The binder covers a mixed surface on a bacterial dienelactone hydrolase domain-containing protein: a helix bearing methionine and aromatic side chains, and neighboring loops where proline and valine lie among charged residues.

Target sequence: MPSRQIKNTTRDNKTYDGYLSEPEGDDKVPCILLIPAIFGTDDEMMELADAWGADGFVVTVPDIFWRVMPGPTADMEKAFGRYQAFDVEQGYKDVEDLLKMLRTNPRCNGKVAVLGYCFGGRYAQYAAARLGADAAGAFHGTMIEAELNPMPPTSCSVSYHFGTEDPVVPMETVEQIRAAFAGHDHAAIITHDGARHNFSMPTKEGYHAGVAATSRQAVLEAFNTLKKG

Starting binder, an 87-residue minibinder: GRLRELMREFRRELRRARREGDAEEFRDILLRYFRKFEERGAIEDFFFALMLDFLFESKAVRSKKDRKEFRKEAREFRKFMKRMARQ

Predicted complex (target, then binder):
């Protein structure tokens, strides 16, 4: 699995770190912008990115908290502090710049998806709704409900996964999201019985191997539709 | 399920203590529920949910009186987090 550190460039010519993983070979493939959880682009996120890369996508994971405190952190207090200090409006602009850069990647087939773990779910939804992402996925995504106006176009495949035991994203919030997508033929808003927050992340207390596999397969099916374009 | 119900119960207790302005009860609720989540192997769930609650309540808090009480609660929460993260 080829992978490397990369630099991302903002519209005002600032740079920050990222991670890239891509499939073997020279074929043009769809791309995934993977927005990490609050711990940043740590070893776990890079391993998850490698797995998506092995499925036939160019995957990038930006150091999304770079404006607040660059680099990954395992310290819960520092991670929360970065989330609290994160400028959402500036984050939207950074995601837009990242998508533009990903579309110019020589391995890109012209299709891009945004995938979010926890924190990243908001930006997957925002990108689908406002930035022309071709598909969106999220695992236990937070604050997706803040981005339900506008909704993504119905041509955008959406696959959002939640646990019924997740106290961070309660079922009332999931019901709000599901209702907003009621008229969207390519959206899957799926709950998994017994799953907790971070069910998709192997190093976390809430990890659930079976739900992680099932939910990942559903997102992969949605993203594989981009391989035909 | 049991974890989601526990968190709902915790949030209800926390909102009540805020309305009554009882800082000592607020601290007692944090410790009591930390122990309940700890017993269930769900400390990460507890801290994540509570952190997000503080994040969004801070954006919704508009009156001067409410802001003062919220900042006081936020300081107690940060002290609690530091104490429990290394203990």
């Amino acid at each position: 699995m080829p992978s490397r550190q990369i630099k991302n460039t903002t519209r005002d010519n600032k740079t920050y770190d990222g991670y890239l993983s891509e499939p073997e070979g020279d074929d043009k493939v769809p791309c995934i912008l993977l927005i990490p959880a609050i711990f940043g682009t740590d070893d776990e996120m890079m391993e998850l990115a490698d797995a998506w890369g092995a499925d036939g996508f160019v995957v990038t994971v930006p150091d999304i908290f770079w404006r607040v405190m660059p680099g990954p952190t395992a310290d819960m207090e520092k991670a929360f502090g970065r989330y609290q200090a994160f400028d959402v409006e500036q984050g939207y602009k950074d995601v837009e710049d990242l998508l533009k850069m990903l579309r110019t990647n020589p391995r890109c087939n012209g299709k891009v998806a945004v995938l979010g773990y926890c924190f990243g779910g908001r930006y997957a939804q925002y990108a689908a709704a406002r930035l022309g992402a071709d598909a969106a996925g999220a695992f236990h995504g937070t604050m997706i409900e803040a981005e339900l106006n506008p909704m993504p176009p119905t041509s955008c495949s959406v696959s959002y996964h939640f646990g019924t035991e997740d106290p961070v994203v309660p079922m009332e919030t999931v019901e709000q999201i599901r209702a907003a997508f009621a008229g969207h033929d390519h959206a899957a808003i799926i709950t998994h019985d017994g799953a907790r927050h971070n069910f998709s992340m192997p190093t976390k207390e809430g990890y659930h191997a079976g739900v992680a596999a099932t939910s990942r397969q559903a997102v992969l099916e949605a993203f594989n539709t981009l391989k035909k374009g | 399920g049991r974890l989601r119900e526990l968190m709902r119960e915790f949030r209800r207790e926390l909102r009540r203590a805020r309305r009554e302005g009882d800082a000592e009860e607020f601290r007692d609720i944090l410790l009591r529920y930390f122990r309940k989540f700890e017993e269930r192997g769900a400390i990460e769930d507890f801290f994540f949910a509570l952190m997000l609650d503080f994040l969004f309540e801070s954006k919704a808090v508009r009156s001067k009186k409410d802001r003062k009480e919220f900042r006081k609660e936020a300081r107690e929460f940060r002290k609690f987090m530091k104490r429990m993260a290394r203990q």

All structures and changes in binding described here are computed, with nothing measured experimentally. Residues belong to the binder unless marked as the target's.

## Candidate 1

A23 and R35 in helix 2 and F56 in helix 3 make no steady target contact. What does A23V+R35E+F56A do?

Result: It ranks far worse than the start, which remains the current lead. The binder can no longer be placed reliably, so contacts cannot explain the loss.

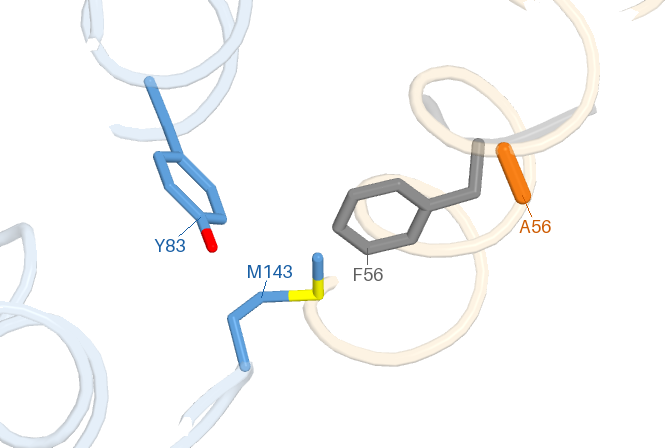
F56A near target Y83 and M143, with the old side chain gray, the new one orange and target residues blue. Each close-up shows one of several predicted models, with close polar atoms joined by dashes; only those that persist from model to model count as bonds in the text.

## Candidate 2

R4 in helix 1 hydrogen-bonds to target T164 and E165 and rests against target M171, while F56 and K59 in helix 3 lack steady contacts. How does R4Q+F56A+K59E fare?

Result: Predicted binding is stronger, and this becomes the current lead. Q4 hydrogen-bonds to the backbone of target T164, D166 and M171, while A56 and E59 find no steady partner. No substitution can be credited alone. Since F56A is tolerated here, A23V or R35E probably drives the previous loss.

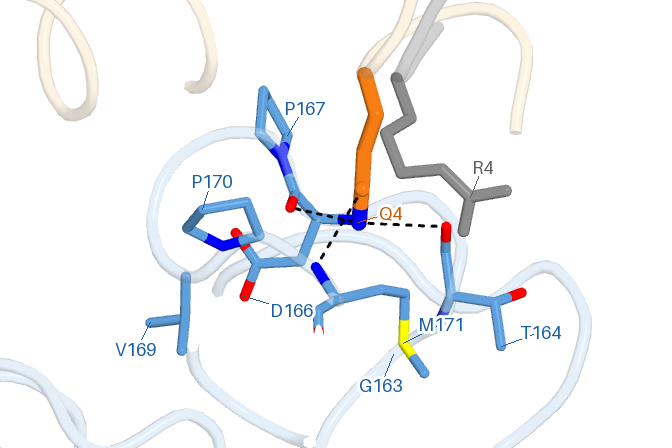
R4Q beside target T164, D166, P170 and M171.

## Candidate 3

F48 in helix 3 touches target I38, F39, M76, F80, V168 and H197. What follows from F48I?

Result: It ranks better and is kept. I48 retains target M76, V168 and H197, and neighboring F47 now reaches target M76. The smaller side chain may let the helix settle more comfortably, despite touching less itself.

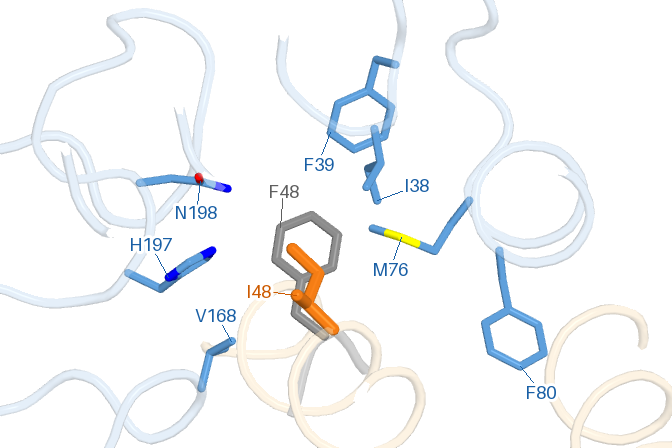
F48I among target I38, F39, M76, V168 and H197.

## Candidate 4

F77 in helix 4 lies against target F80. How does F77H compare?

Result: It is predicted to weaken binding, so F77 stays. H77 has no steady contact, R78 loses target E77 and F80, and M81 loses target M76. The more polar ring probably holds helix 4 less well against this hydrophobic patch.

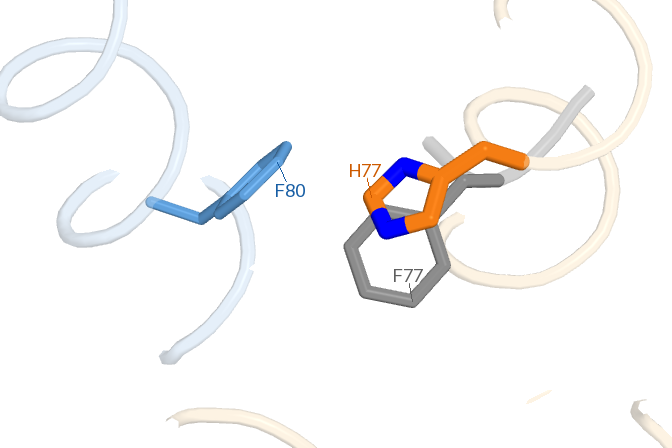
F77H beside target F80.

## Candidate 5

Q4 hydrogen-bonds to the backbone of target T164, D166 and M171. What happens when Q4N shortens it?

Result: The ranking is about the same, and Q4 stays. N4 keeps only the bond to target T164, suggesting that the others contribute little.

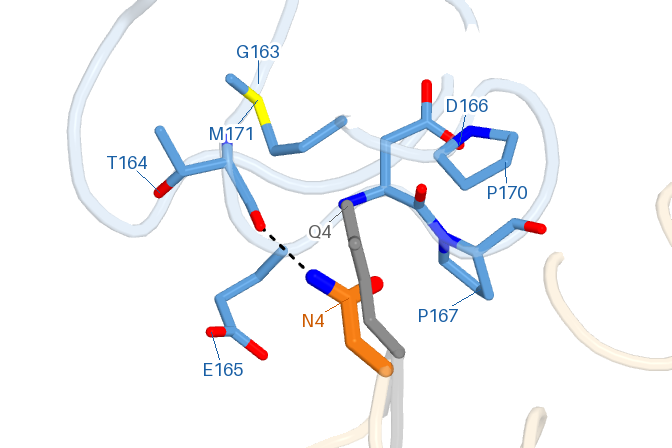
Q4N near target T164, E165, D166 and M171.

## Candidate 6

F47 in helix 3 leans on target M76. What is the effect of F47I?

Result: Predicted binding is essentially unchanged, and the current lead stands. I47 still meets target M76, although R78 loses target E77 and F80. An aromatic ring seems unnecessary at position 47.

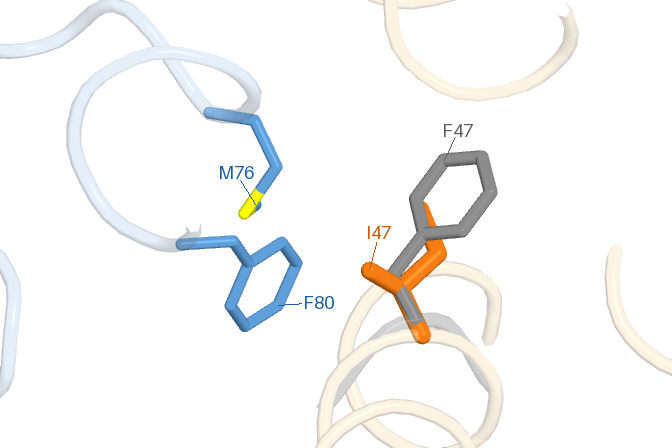
F47I near target M76 and F80.

## Candidate 7

L55 in helix 3 touches target Y83 and Q84. In helix 4, R78 forms a salt bridge with target E77 and contacts target F80 and Q84, while K82 rests on target E77. How does L55V+R78A+K82R rank?

Result: The calculation favors it, and all three substitutions carry forward. V55 keeps the same partners, A78 only grazes target E77, and R82 takes over the salt bridge. M51 gains target M76, and L52 gains target M143. Reduced bulk may let helix 3 sit closer, though the individual effects cannot be separated.

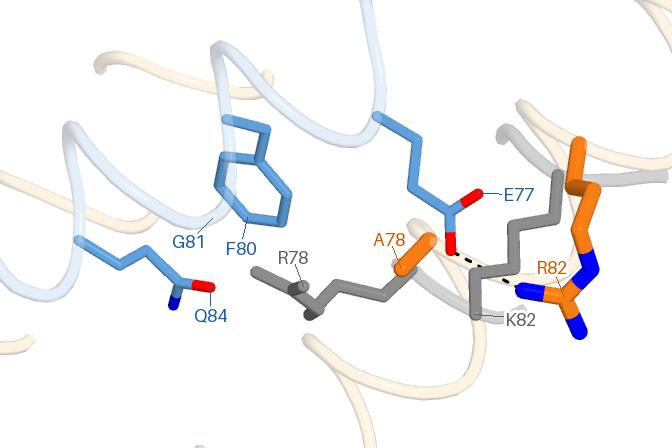
R78A and K82R near target E77, F80 and Q84.

## Candidate 8

F47 still lies against target M76. What does the polar substitution F47Q do?

Result: It ranks worse and is dropped. Q47 reaches target M76, but M81 loses target F80. Given that isoleucine is tolerated, the target's methionine appears to prefer a nonpolar neighbor.

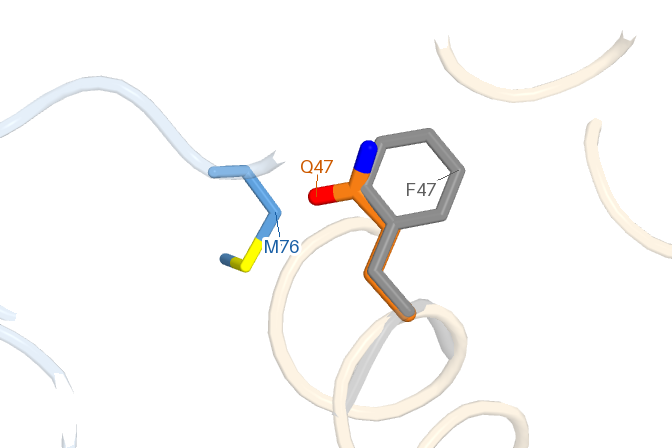
F47Q beside target M76.

## Candidate 9

D45 in helix 3 forms a salt bridge with target R196, touches target P167 and sits near the like charge of target E205. How does the longer acid of D45E fare?

Result: Predicted binding is weaker, so D45 stays. E45 keeps the bridge and adds contact with target V168 and H197, but E44 loses target K204 and I48 loses target H197. The extra length may displace its neighbors.

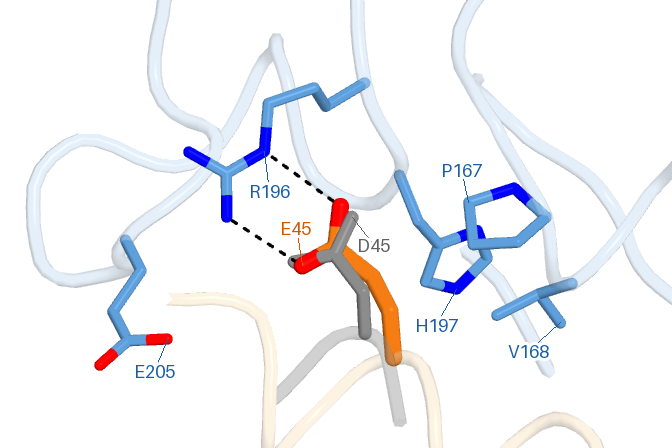
D45E among target P167, V168, R196, H197 and E205.

## Candidate 10

In the loop before helix 3, the G41 backbone hydrogen-bonds to target R196, and A42 brushes target R196 and E205. Within the helix, E44 touches target K204 and hydrogen-bonds to target E205. What comes of G41K+A42D+E44H?

Result: It is strongly disfavored by the calculation and is discarded. No reliable bound arrangement emerges. The turn may need glycine's flexibility, or target E205 may repel D42, but neither idea is tested alone.

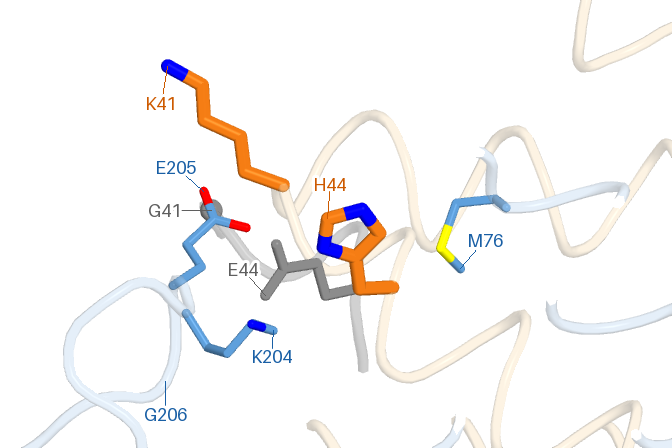
E44H and G41K with target M76, K204 and E205.

## Candidate 11

In helix 1, L3 contacts target E165, P167 and R196, and R8 forms a salt bridge with target E172. R82 pairs likewise with target E77. What does L3V+R8E+R82E do?

Result: It ranks worse, leaving the current lead in place. Both salt bridges disappear, and V3 no longer reaches target R196. Placing acids near target acids is a plausible cost, though the shorter valine may contribute.

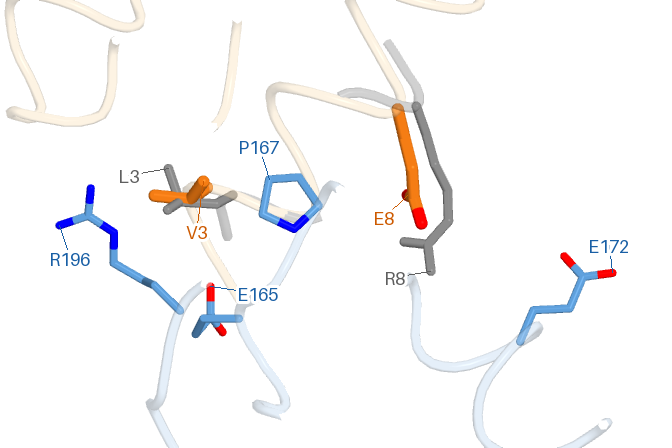
L3V and R8E near target E165, P167, E172 and R196.

## Candidate 12

The backbones of R2 in helix 1 and I43 in helix 3 hydrogen-bond to target E165 and E205 respectively, while Q4 bonds to the target's backbone. How does R2Q+Q4I+I43R compare?

Result: Predicted binding hardly moves, and the substitutions are not adopted. Q2 only skims target E165, I4 lies along target E165, D166 and P167 without hydrogen bonds, and R43 keeps its backbone bond. These side chains seem replaceable, unless opposing effects cancel.

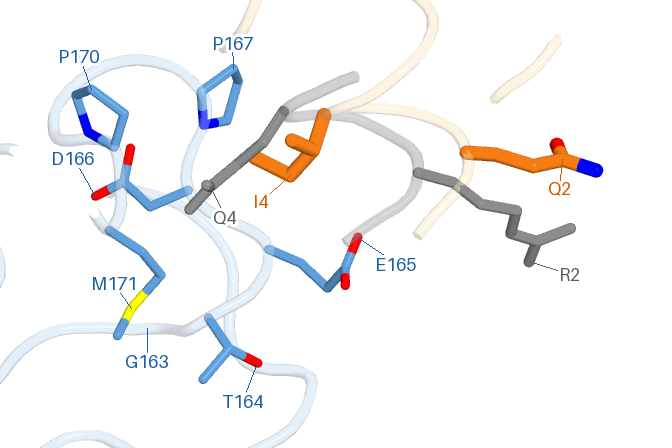
Q4I and R2Q near target T164, E165, D166 and P167.

## Candidate 13

I43 begins helix 3, with its backbone bonded to target E205. What happens with I43P?

Result: Predicted binding is much weaker, so I43 stays. P43 touches target R196, the binder shifts, and R2 and L3 lose their bonds to target E165. Unlike isoleucine and arginine, proline has no backbone NH to donate, which probably explains the lost anchor on target E205.

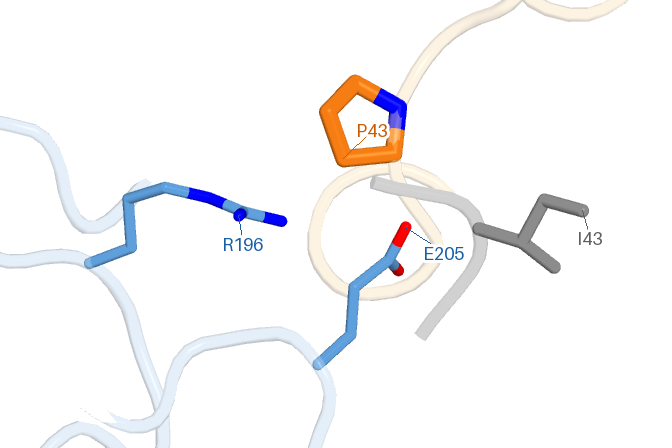
I43P beside target R196 and E205.

## Candidate 14

G41 and D45 both engage target R196, while A74 in helix 4 lightly touches target F80 and Q84. How does G41F+D45I+A74L fare?

Result: It ranks far worse and is set aside. F41 keeps the backbone bond and L74 rests on target F80, but I45 meets target R196 with no charge to offer. The lost salt bridge is a likely cause, although replacing glycine could also strain the loop.

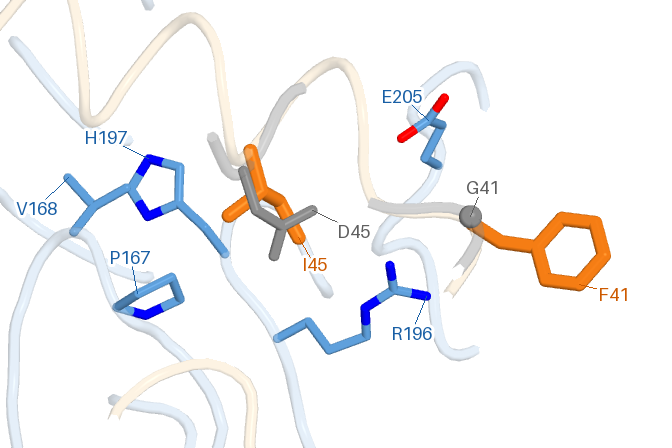
D45I and G41F near target P167, R196 and H197.

## Candidate 15

A42 grazes target R196 and E205, D45 pairs with target R196, and A56 just reaches target M143. What follows from A42D+D45Y+A56F?

Result: The combination is predicted to weaken binding greatly and is not kept. No dependable complex is available to inspect. Suspicion falls on positions 42 and 45, both altered in earlier large losses, but neither is isolated here.

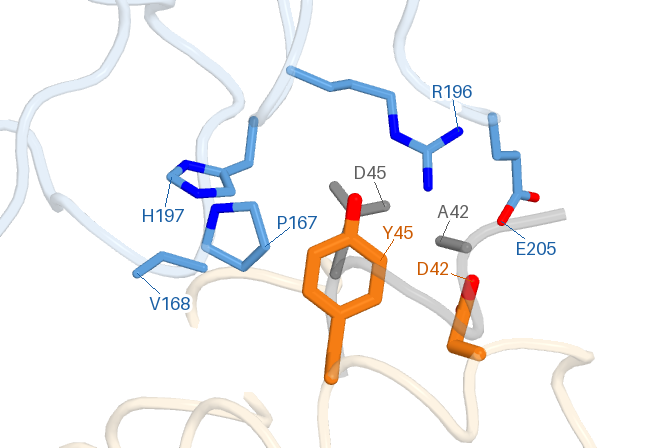
D45Y and A42D near target P167, R196 and E205.

## Candidate 16

L52 in helix 3 sits against target Y83, T142, M143 and V168. What does L52V do?

Result: It ranks better and becomes the current lead. V52 gives up target M143 but keeps the rest, and R11 gains a hydrogen bond to the backbone of target P167. A compact side chain may again improve the overall fit.

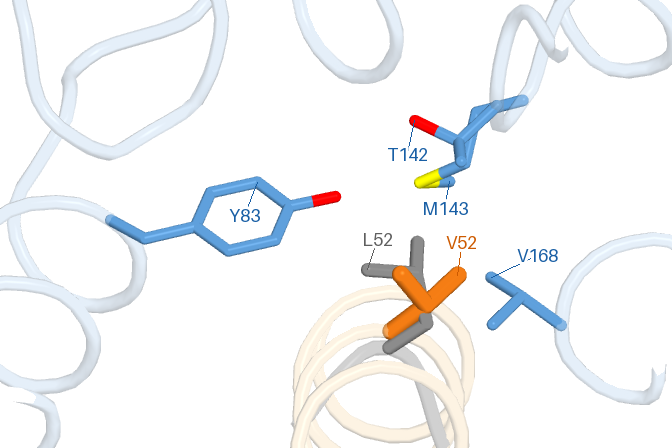
L52V among target Y83, T142, M143 and V168.

## The final design

Candidate 16 is the overall best, carrying R4Q+F48I+L52V+L55V+F56A+K59E+R78A+K82R. It ranks far better than the start, and its confidently predicted interface includes a salt bridge between E59 and target R122.

Final sequence: GRLQELMREFRRELRRARREGDAEEFRDILLRYFRKFEERGAIEDFFIALMVDFVAESEAVRSKKDRKEFRKEAREFAKFMRRMARQ

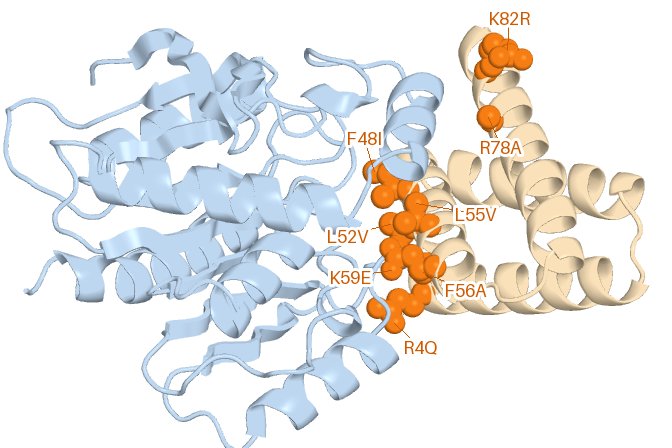
The final complex, with the target pale blue, the binder pale orange and side chains that differ from the start as orange spheres.

## What this target wants

The predictions favor compact hydrophobic side chains along helix 3, with I48, V52 and V55 covering the surface around target H197, V168 and Y83. They also favor nonpolar residues against target M76 and F80: phenylalanine or isoleucine at 47 and phenylalanine at 77, accompanied by M51 and M81.

Around this core, the favored designs pair a short acid at 45 with target R196, and arginines at 8 and 82 with target E172 and E77. Backbone hydrogen bonds tie the starts of helices 1 and 3 to target E165 and E205, while position 4 accepts varied side chains.

The calculation disfavors proline at 43, a longer acid at 45, and the polar replacements tried at 47 and 77. Less certainly, because these changes come in combinations, it argues against removing the charge at 45, altering G41 and A42, placing acids at 8 and 82, or substituting A23 and R35 away from the interface.